# Substitutions in a minibinder against a PemK-like protein

The target is a PemK-like protein from Eubacteriales.

Target sequence: MITEGEIWLVNFPFEENPNQFLPRPVIVLNVDLPQILSTKVTKHDPRATDRYDTPIQYWKEANLKYPSTARVSKTVPLKLSNFIHFIGRANFNDLLKIQEMYTEFFFKHM

Starting binder sequence: MSDEEKKKYTYFFFFKVPNPGGLRLLVVIRIPSSAPTDEEELKKEAEERLRKRLEARGATGEFHFFRVVVI

Co-folded model of the target and the binder:
């Protein structure tokens, strides 16, 4: 069972060509089957041009290999078939900050 | 450690908000509290805040409570 706060490697859709996928880590924000709302995780630093980029402070305990950023603006609904393997679980404080940031993103772009 | 520092609570209320795109979205309302408070009273405050934010954006204001977390 996939739950909020889990970090998984997934087949992540390419924005320009949604028939193409790349393996990417994501953090699960919301499970509303058959859809699993997930935020792209990247090893790049937060970008100054995207205020919703949220650093993952406790990346080591989440089993990430590098300091990582949750790219909240790249949050997409996924299906179970997109999920490849479990990586780890986000620290509770990191998950809350990301969920709060997504809440602000949602209201800004609704 | 002072009692004030030990007794500070933050309530996180989670709601599911229907979205015309079909996915119900999970939103979070943070309510800090300096003392133990009736969770149901704070939930009503969180619902009011969420309703106002949705209405300010022209939405229907429909939502469903999901869970609360206290830190």
């Amino acid at each position: 069972m996939i739950t909020e706060g889990e970090i998984w490697l997934v087949n992540f859709p390419f924005e320009e060509n949604p028939n193409q996928f790349l393996p990417r880590p994501v953090i699960v924000l919301n499970v509303d089957l058959p859809q699993i709302l997930s935020t792209k995780v990247t090893k790049h630093d937060p970008r100054a041009t995207d205020r919703y980029d949220t650093p993952i402070q406790y990346w080591k305990e989440a089993n990430l290999k590098y300091p990582s950023t949750a790219r909240v603006s790249k949050t997409v609904p996924l299906k179970l078939s997109n999920f490849i393997h479990f990586i780890g679980r986000a620290n509770f404080n990191d998950l809350l900050k990301i969920q709060e940031m997504y809440t602000e993103f949602f209201f800004k772009h609704m | 450690m002072s009692d004030e520092e030990k007794k500070k609570y933050t309530y996180f209320f989670f709601f599911k908000v229907p979205n015309p795109g079909g996915l119900r979205l999970l939103v979070v309302i943070r309510i800090p509290s300096s003392a133990p408070t009736d969770e149901e009273e704070l939930k009503k405050e969180a619902e009011e805040r969420l309703r106002k934010r949705l209405e300010a954006r022209g939405a229907t204001g429909e939502f469903h409570f999901f869970r609360v977390v206290v830190i």

All structures and binding effects described here are computed predictions, not laboratory measurements.

## R30Y + R57V + R67K

Binder R30 and R67 form salt bridges with target E100 and E4, while binder R57 touches target F107 and M110 and hydrogen-bonds to the F107 backbone. Does R30Y + R57V + R67K improve complementarity at the interface?

No, predicted binding worsens greatly, and the starting design remains the baseline. No reliable bound arrangement emerges. Lost charge pairing may contribute, but the three effects cannot be separated.

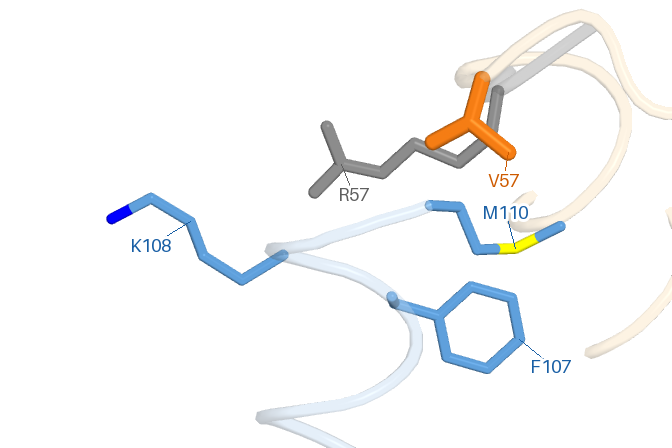
R57V beside target F107, K108 and M110, with the old side chain gray, the new one orange and target residues blue. Dashes in these pictures mark polar contacts in a single prediction; the description keeps to bonds found in a majority of the models.

## L23H + V28R + R30M

The binder's loop residue L23 touches target D32, Q35 and L37. On its second strand, V28 meets target Q99, E100 and T103, and R30 pairs with target E100. Would L23H + V28R + R30M tighten or loosen the grip?

Loosen it sharply, the prediction says. The binder's placement becomes uncertain, perhaps because two nonpolar side chains and a salt bridge go at once.

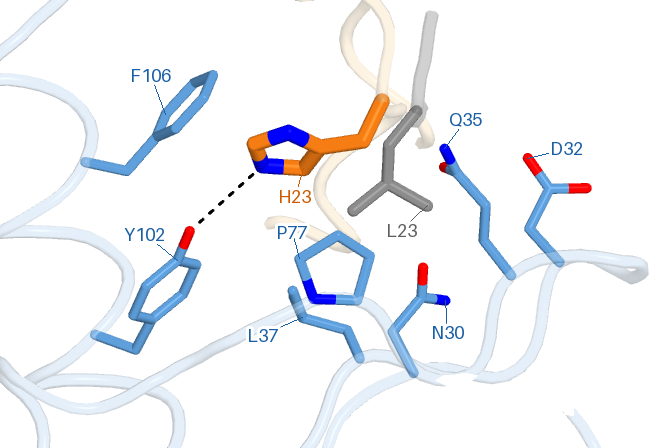
L23H with nearby target residues, including D32, Q35 and L37.

## F12N

F12, on the binder's first strand, rests against target L96 and E100. Does F12N reduce how well the binder holds on?

Yes, the modelled hold is reduced. Asparagine still reaches target L96 but loses E100. A small polar amide probably covers this stretch of helix less well than an aromatic ring.

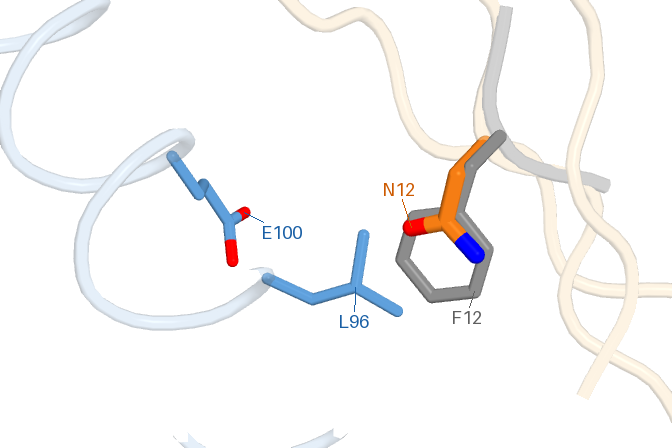
F12N beside target L96 and E100.

## R53D

R53, on the binder's helix, forms a salt bridge with target E104 and lies against F107 of the target. Briefly, what does R53D do to binding?

It severely impairs predicted binding, leaving no dependable complex. Aspartate is short and negative, so it probably replaces attraction to target E104 with repulsion.

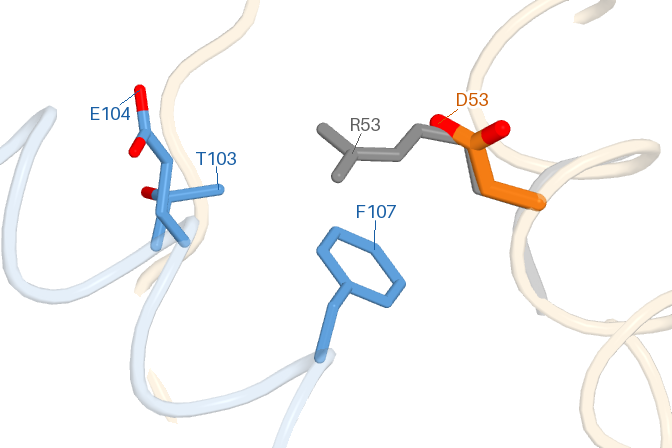
R53D beside target T103, E104 and F107.

## R53H

Histidine now replaces the same arginine, which meets target E104 and F107. Does R53H render the binder less effective?

Yes, it is predicted to be less effective, though the drop is smaller than with aspartate. Histidine keeps the contact with target F107, but the salt bridge goes, and binder L54 loses touch with that ring. The position appears to need both reach and positive charge.

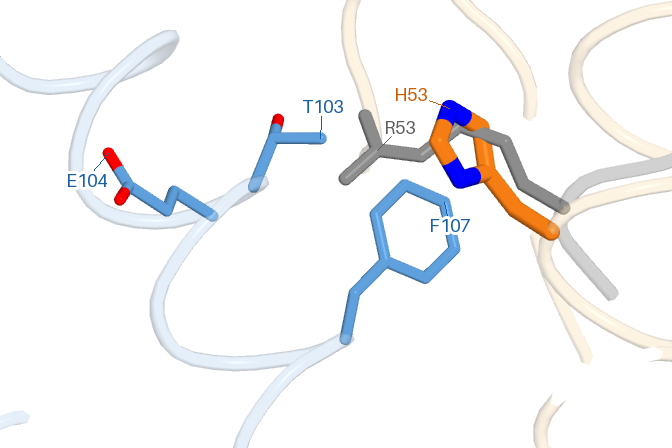
R53H beside target T103, E104 and F107.

## R53Q + R57L + A59G

Binder R53 and R57 together engage target E104, F107 and M110, while the binder's loop residue A59 only grazes target M110. Does R53Q + R57L + A59G improve the fit?

No, computed binding is far worse, and this candidate cannot be placed with confidence. Losing the salt bridge at position 53 would fit the earlier results, although the other substitutions may matter too.

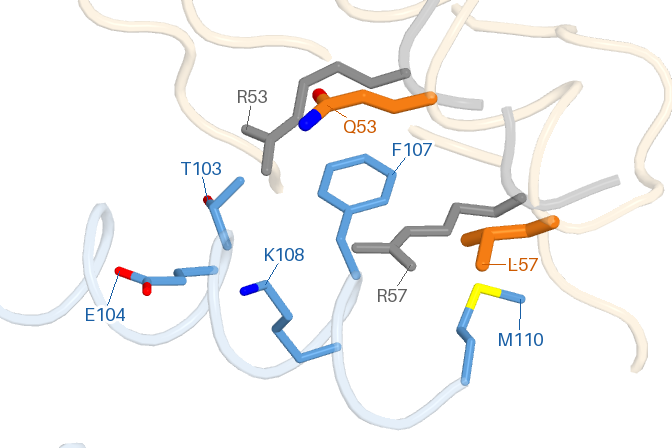
R53Q and R57L with target residues including E104, F107 and M110.

## K16Y

K16, on the binder's first strand, only brushes target N30 and V31. Would K16Y tighten or loosen the grip?

Neither, likely: predicted binding is about the same, so the baseline stands. Tyrosine merely skims target N30, suggesting that neither side chain contributes much in this arrangement.

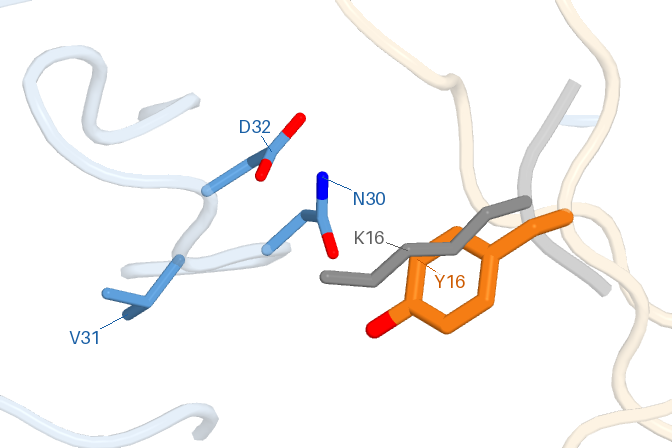
K16Y beside target N30, V31 and D32.

## L26Q

L26, on the binder's second strand, lies against target N30. Does L26Q weaken the binder's hold?

No, the predicted hold becomes firmer, and this candidate becomes the baseline. Glutamine keeps the contact with target N30, and binder F14 gains one with target Q99. An amide plausibly suits a polar neighbor better than leucine does, though no new hydrogen bond appears.

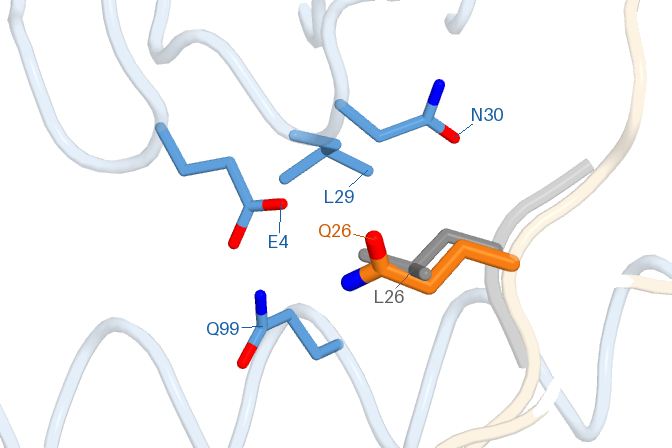
L26Q among target E4, L29, N30 and Q99.

## V28S

Binder V28 sits against target Q99 and E100, and its backbone hydrogen-bonds to target T103. What does V28S mean for binding?

It greatly impairs modelled binding. The backbone bond survives, but both packing contacts vanish. Binder L23 also loses target L37, and binder R57 loses a hydrogen bond to the backbone of target M110. Valine's branched, nonpolar bulk probably helps seat the strand.

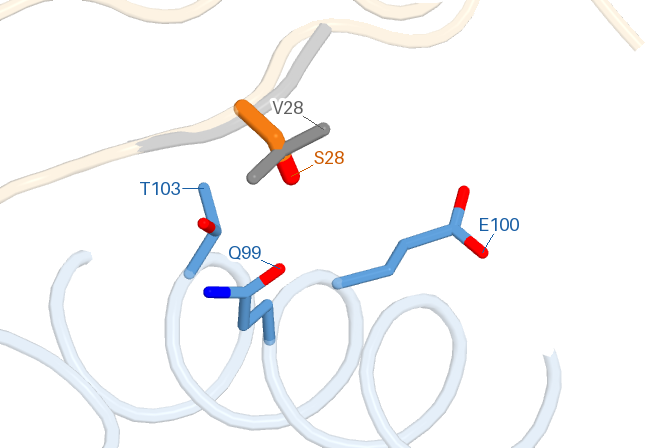
V28S beside target Q99, E100 and T103.

## F12G

In the current baseline, binder F12 contacts target L96. Does F12G make the binder less effective?

Yes, far less effective in the prediction, with no trustworthy bound structure. Glycine removes even the contact that asparagine retained, and its flexibility may also unsettle the strand.

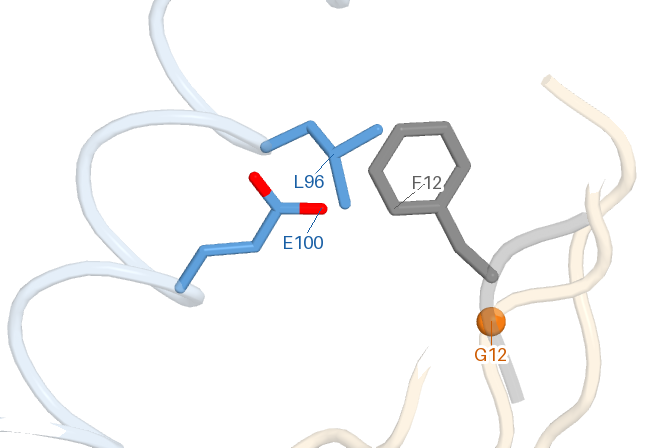
F12G beside target L96 and E100.

## L50A

L50 is one of the binder's helix residues gathered around target F107. Does L50A improve complementarity there?

No, expected binding falls steeply, and the docking becomes uncertain. Alanine suits a helix, but is probably too short to replace leucine against the aromatic ring.

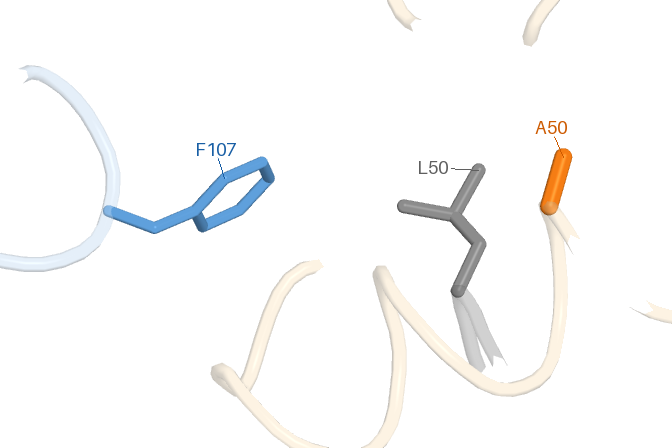
L50A beside target F107.

## F14L + L23R + V28G

Binder F14 touches target L96 and Q99; binder L23 meets target D32, Q35 and L37; and binder V28 meets target Q99, E100 and T103. Would F14L + L23R + V28G tighten or loosen the grip?

Loosen it greatly, by prediction, with no convincing complex. The serine result makes the loss of valine a plausible cause, but this candidate does not isolate it.

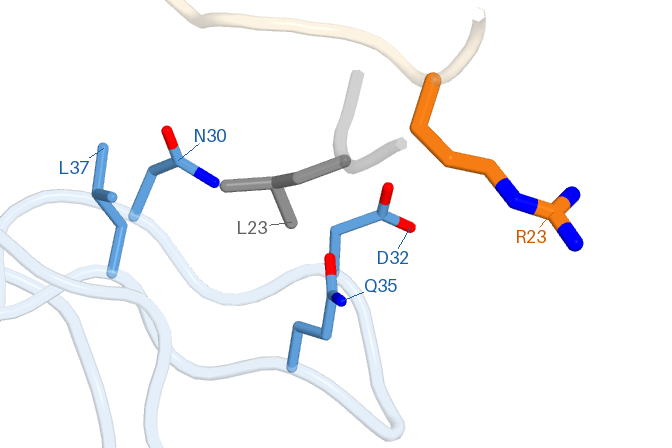
L23R, overlaid on the baseline's pose, near target N30, D32, Q35 and L37.

## Q26A + V27N + R67Y

The binder's strand residues Q26 and V27 touch target N30 and T103 respectively, and its R67 pairs with target E4. Does Q26A + V27N + R67Y reduce the hold?

Yes, the computed hold is much reduced, and the binder's position is unresolved. Tyrosine cannot form the salt bridge, and the other two substitutions may disturb packing, but their shares are unknown.

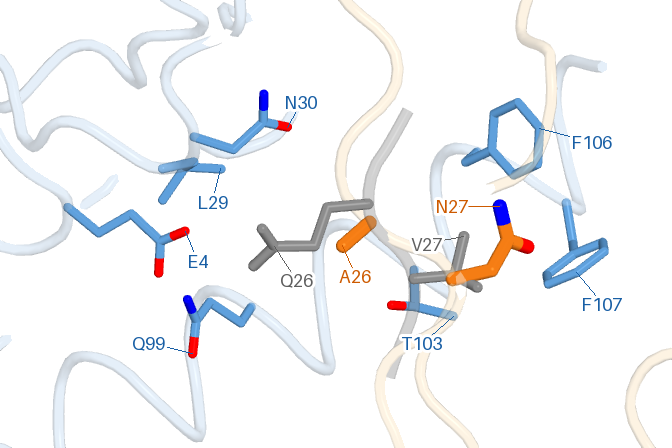
Q26A and V27N, overlaid on the baseline's pose, with target residues including N30, T103 and F106.

## L54Y

L54, on the binder's helix, leans on target F107. Briefly, how does L54Y affect binding?

It improves predicted binding and joins L26Q in the baseline. Tyrosine touches both F107 and M110 of the target, although binder R57 gives up its packing against the former and its hydrogen bond to the latter's backbone. The larger ring may cover this nonpolar patch well enough to outweigh those losses.

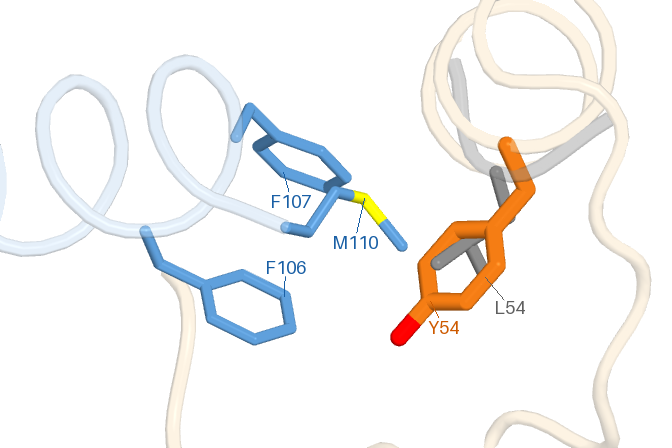
L54Y beside target F106, F107 and M110.

## T10S + R24P + L25V

Binder T10 has no lasting target contact. The backbone of binder R24 hydrogen-bonds to target N30 and D32, and binder L25 touches target Y102 and F106. Does T10S + R24P + L25V render the binder less effective?

No, it is predicted to be more effective, and all three substitutions enter the baseline. Binder S10 and P24 make no persistent contact, while V25 keeps only target F106. Elsewhere, binder K16 gains a salt bridge with target D32, and binder N19 and P20 reach target F106 and M110. Binder L23 loses target D32 and L37, and binder V28 loses target E100. Proline may reshape the loop, but no single substitution can take the credit.

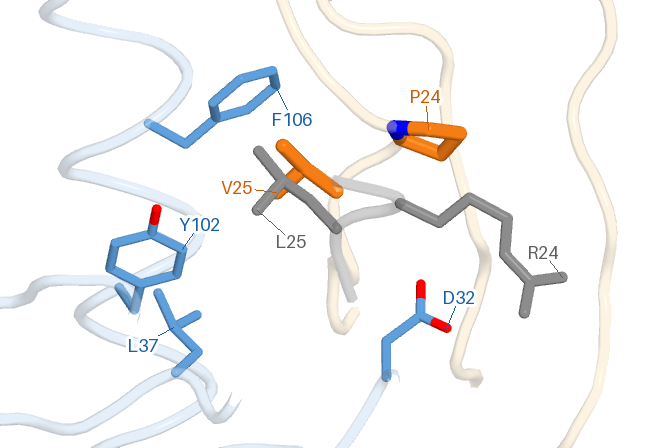
R24P and L25V near target D32, L37, Y102 and F106.

## Q26E

Binder Q26 still rests against target N30. Does Q26E improve complementarity?

No, predicted binding is essentially unchanged, so glutamine stays. Glutamate keeps the contact but brings a negative charge near target E4. Binder F12 and V28 gain contact with target E100, and binder V27 with target F107, possibly offsetting the repulsion.

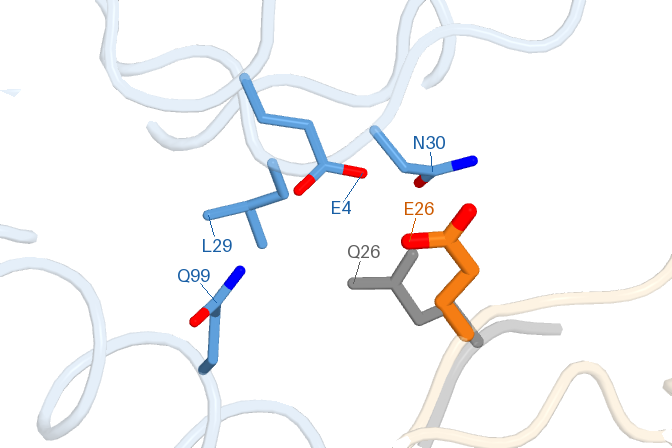
Q26E among target E4, L29, N30 and Q99.

## K16L + L23I + R53K

Binder K16 now pairs with target D32, binder L23 touches target Q35, and binder R53 engages target E104 and F107. Would K16L + L23I + R53K tighten or loosen the grip?

Loosen it greatly, according to the prediction. The contacts with target Q35 and F107 persist, but both salt bridges disappear, even though position 53 stays positive. Binder I71 loses target F92, while binder V27 gains target F107. The missing charge pairs, taken together, are a likely explanation.

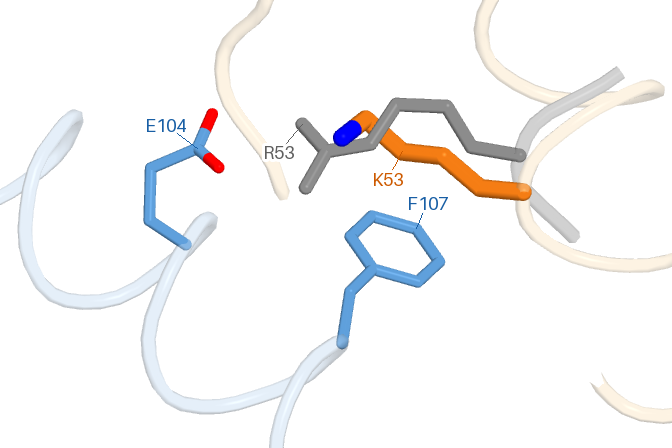
R53K beside target E104 and F107.

## The final design and what the target wants

The best design carries T10S + R24P + L25V + L26Q + L54Y. It has a confidently modelled interface and is predicted to bind far better than the start.

Final sequence: MSDEEKKKYSYFFFFKVPNPGGLPVQVVIRIPSSAPTDEEELKKEAEERLRKRYEARGATGEFHFFRVVVI

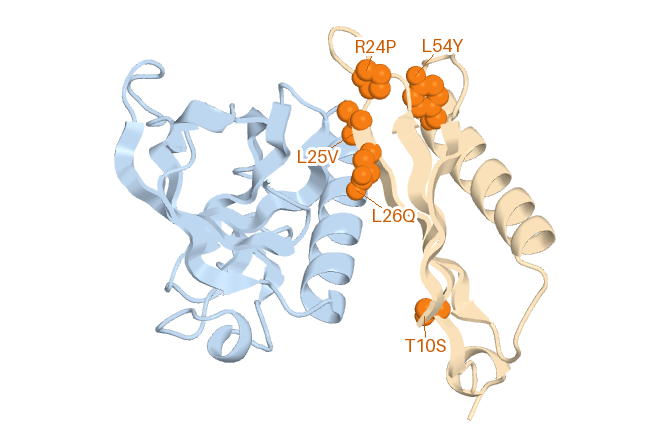
The final complex, with the target pale blue, the binder pale orange and side chains that differ from the start as orange spheres.

The predictions favor broad nonpolar coverage of the target's helical surface from F92 to M110. On the binder, that means an aromatic ring at 12 against target L96, a branched side chain at 28 against target Q99, leucine at 50 against target F107, and tyrosine at 54 spanning target F107 and M110. Binder F14, V27, V69 and I71 extend this coverage, though none is tested alone.

They also favor a polar residue at binder position 26, beside target N30, and arginine at 53, which serves both E104 and F107 of the target. Support for the proline-containing loop, for the hydrogen bonds of binder R57, and for pairing binder K16, R30 and R67 with target D32, E100 and E4 comes only from contacts and combined substitutions. The predictions argue against shrinking binder positions 12, 28 or 50, and against removing or reversing the positive charge that faces target E104.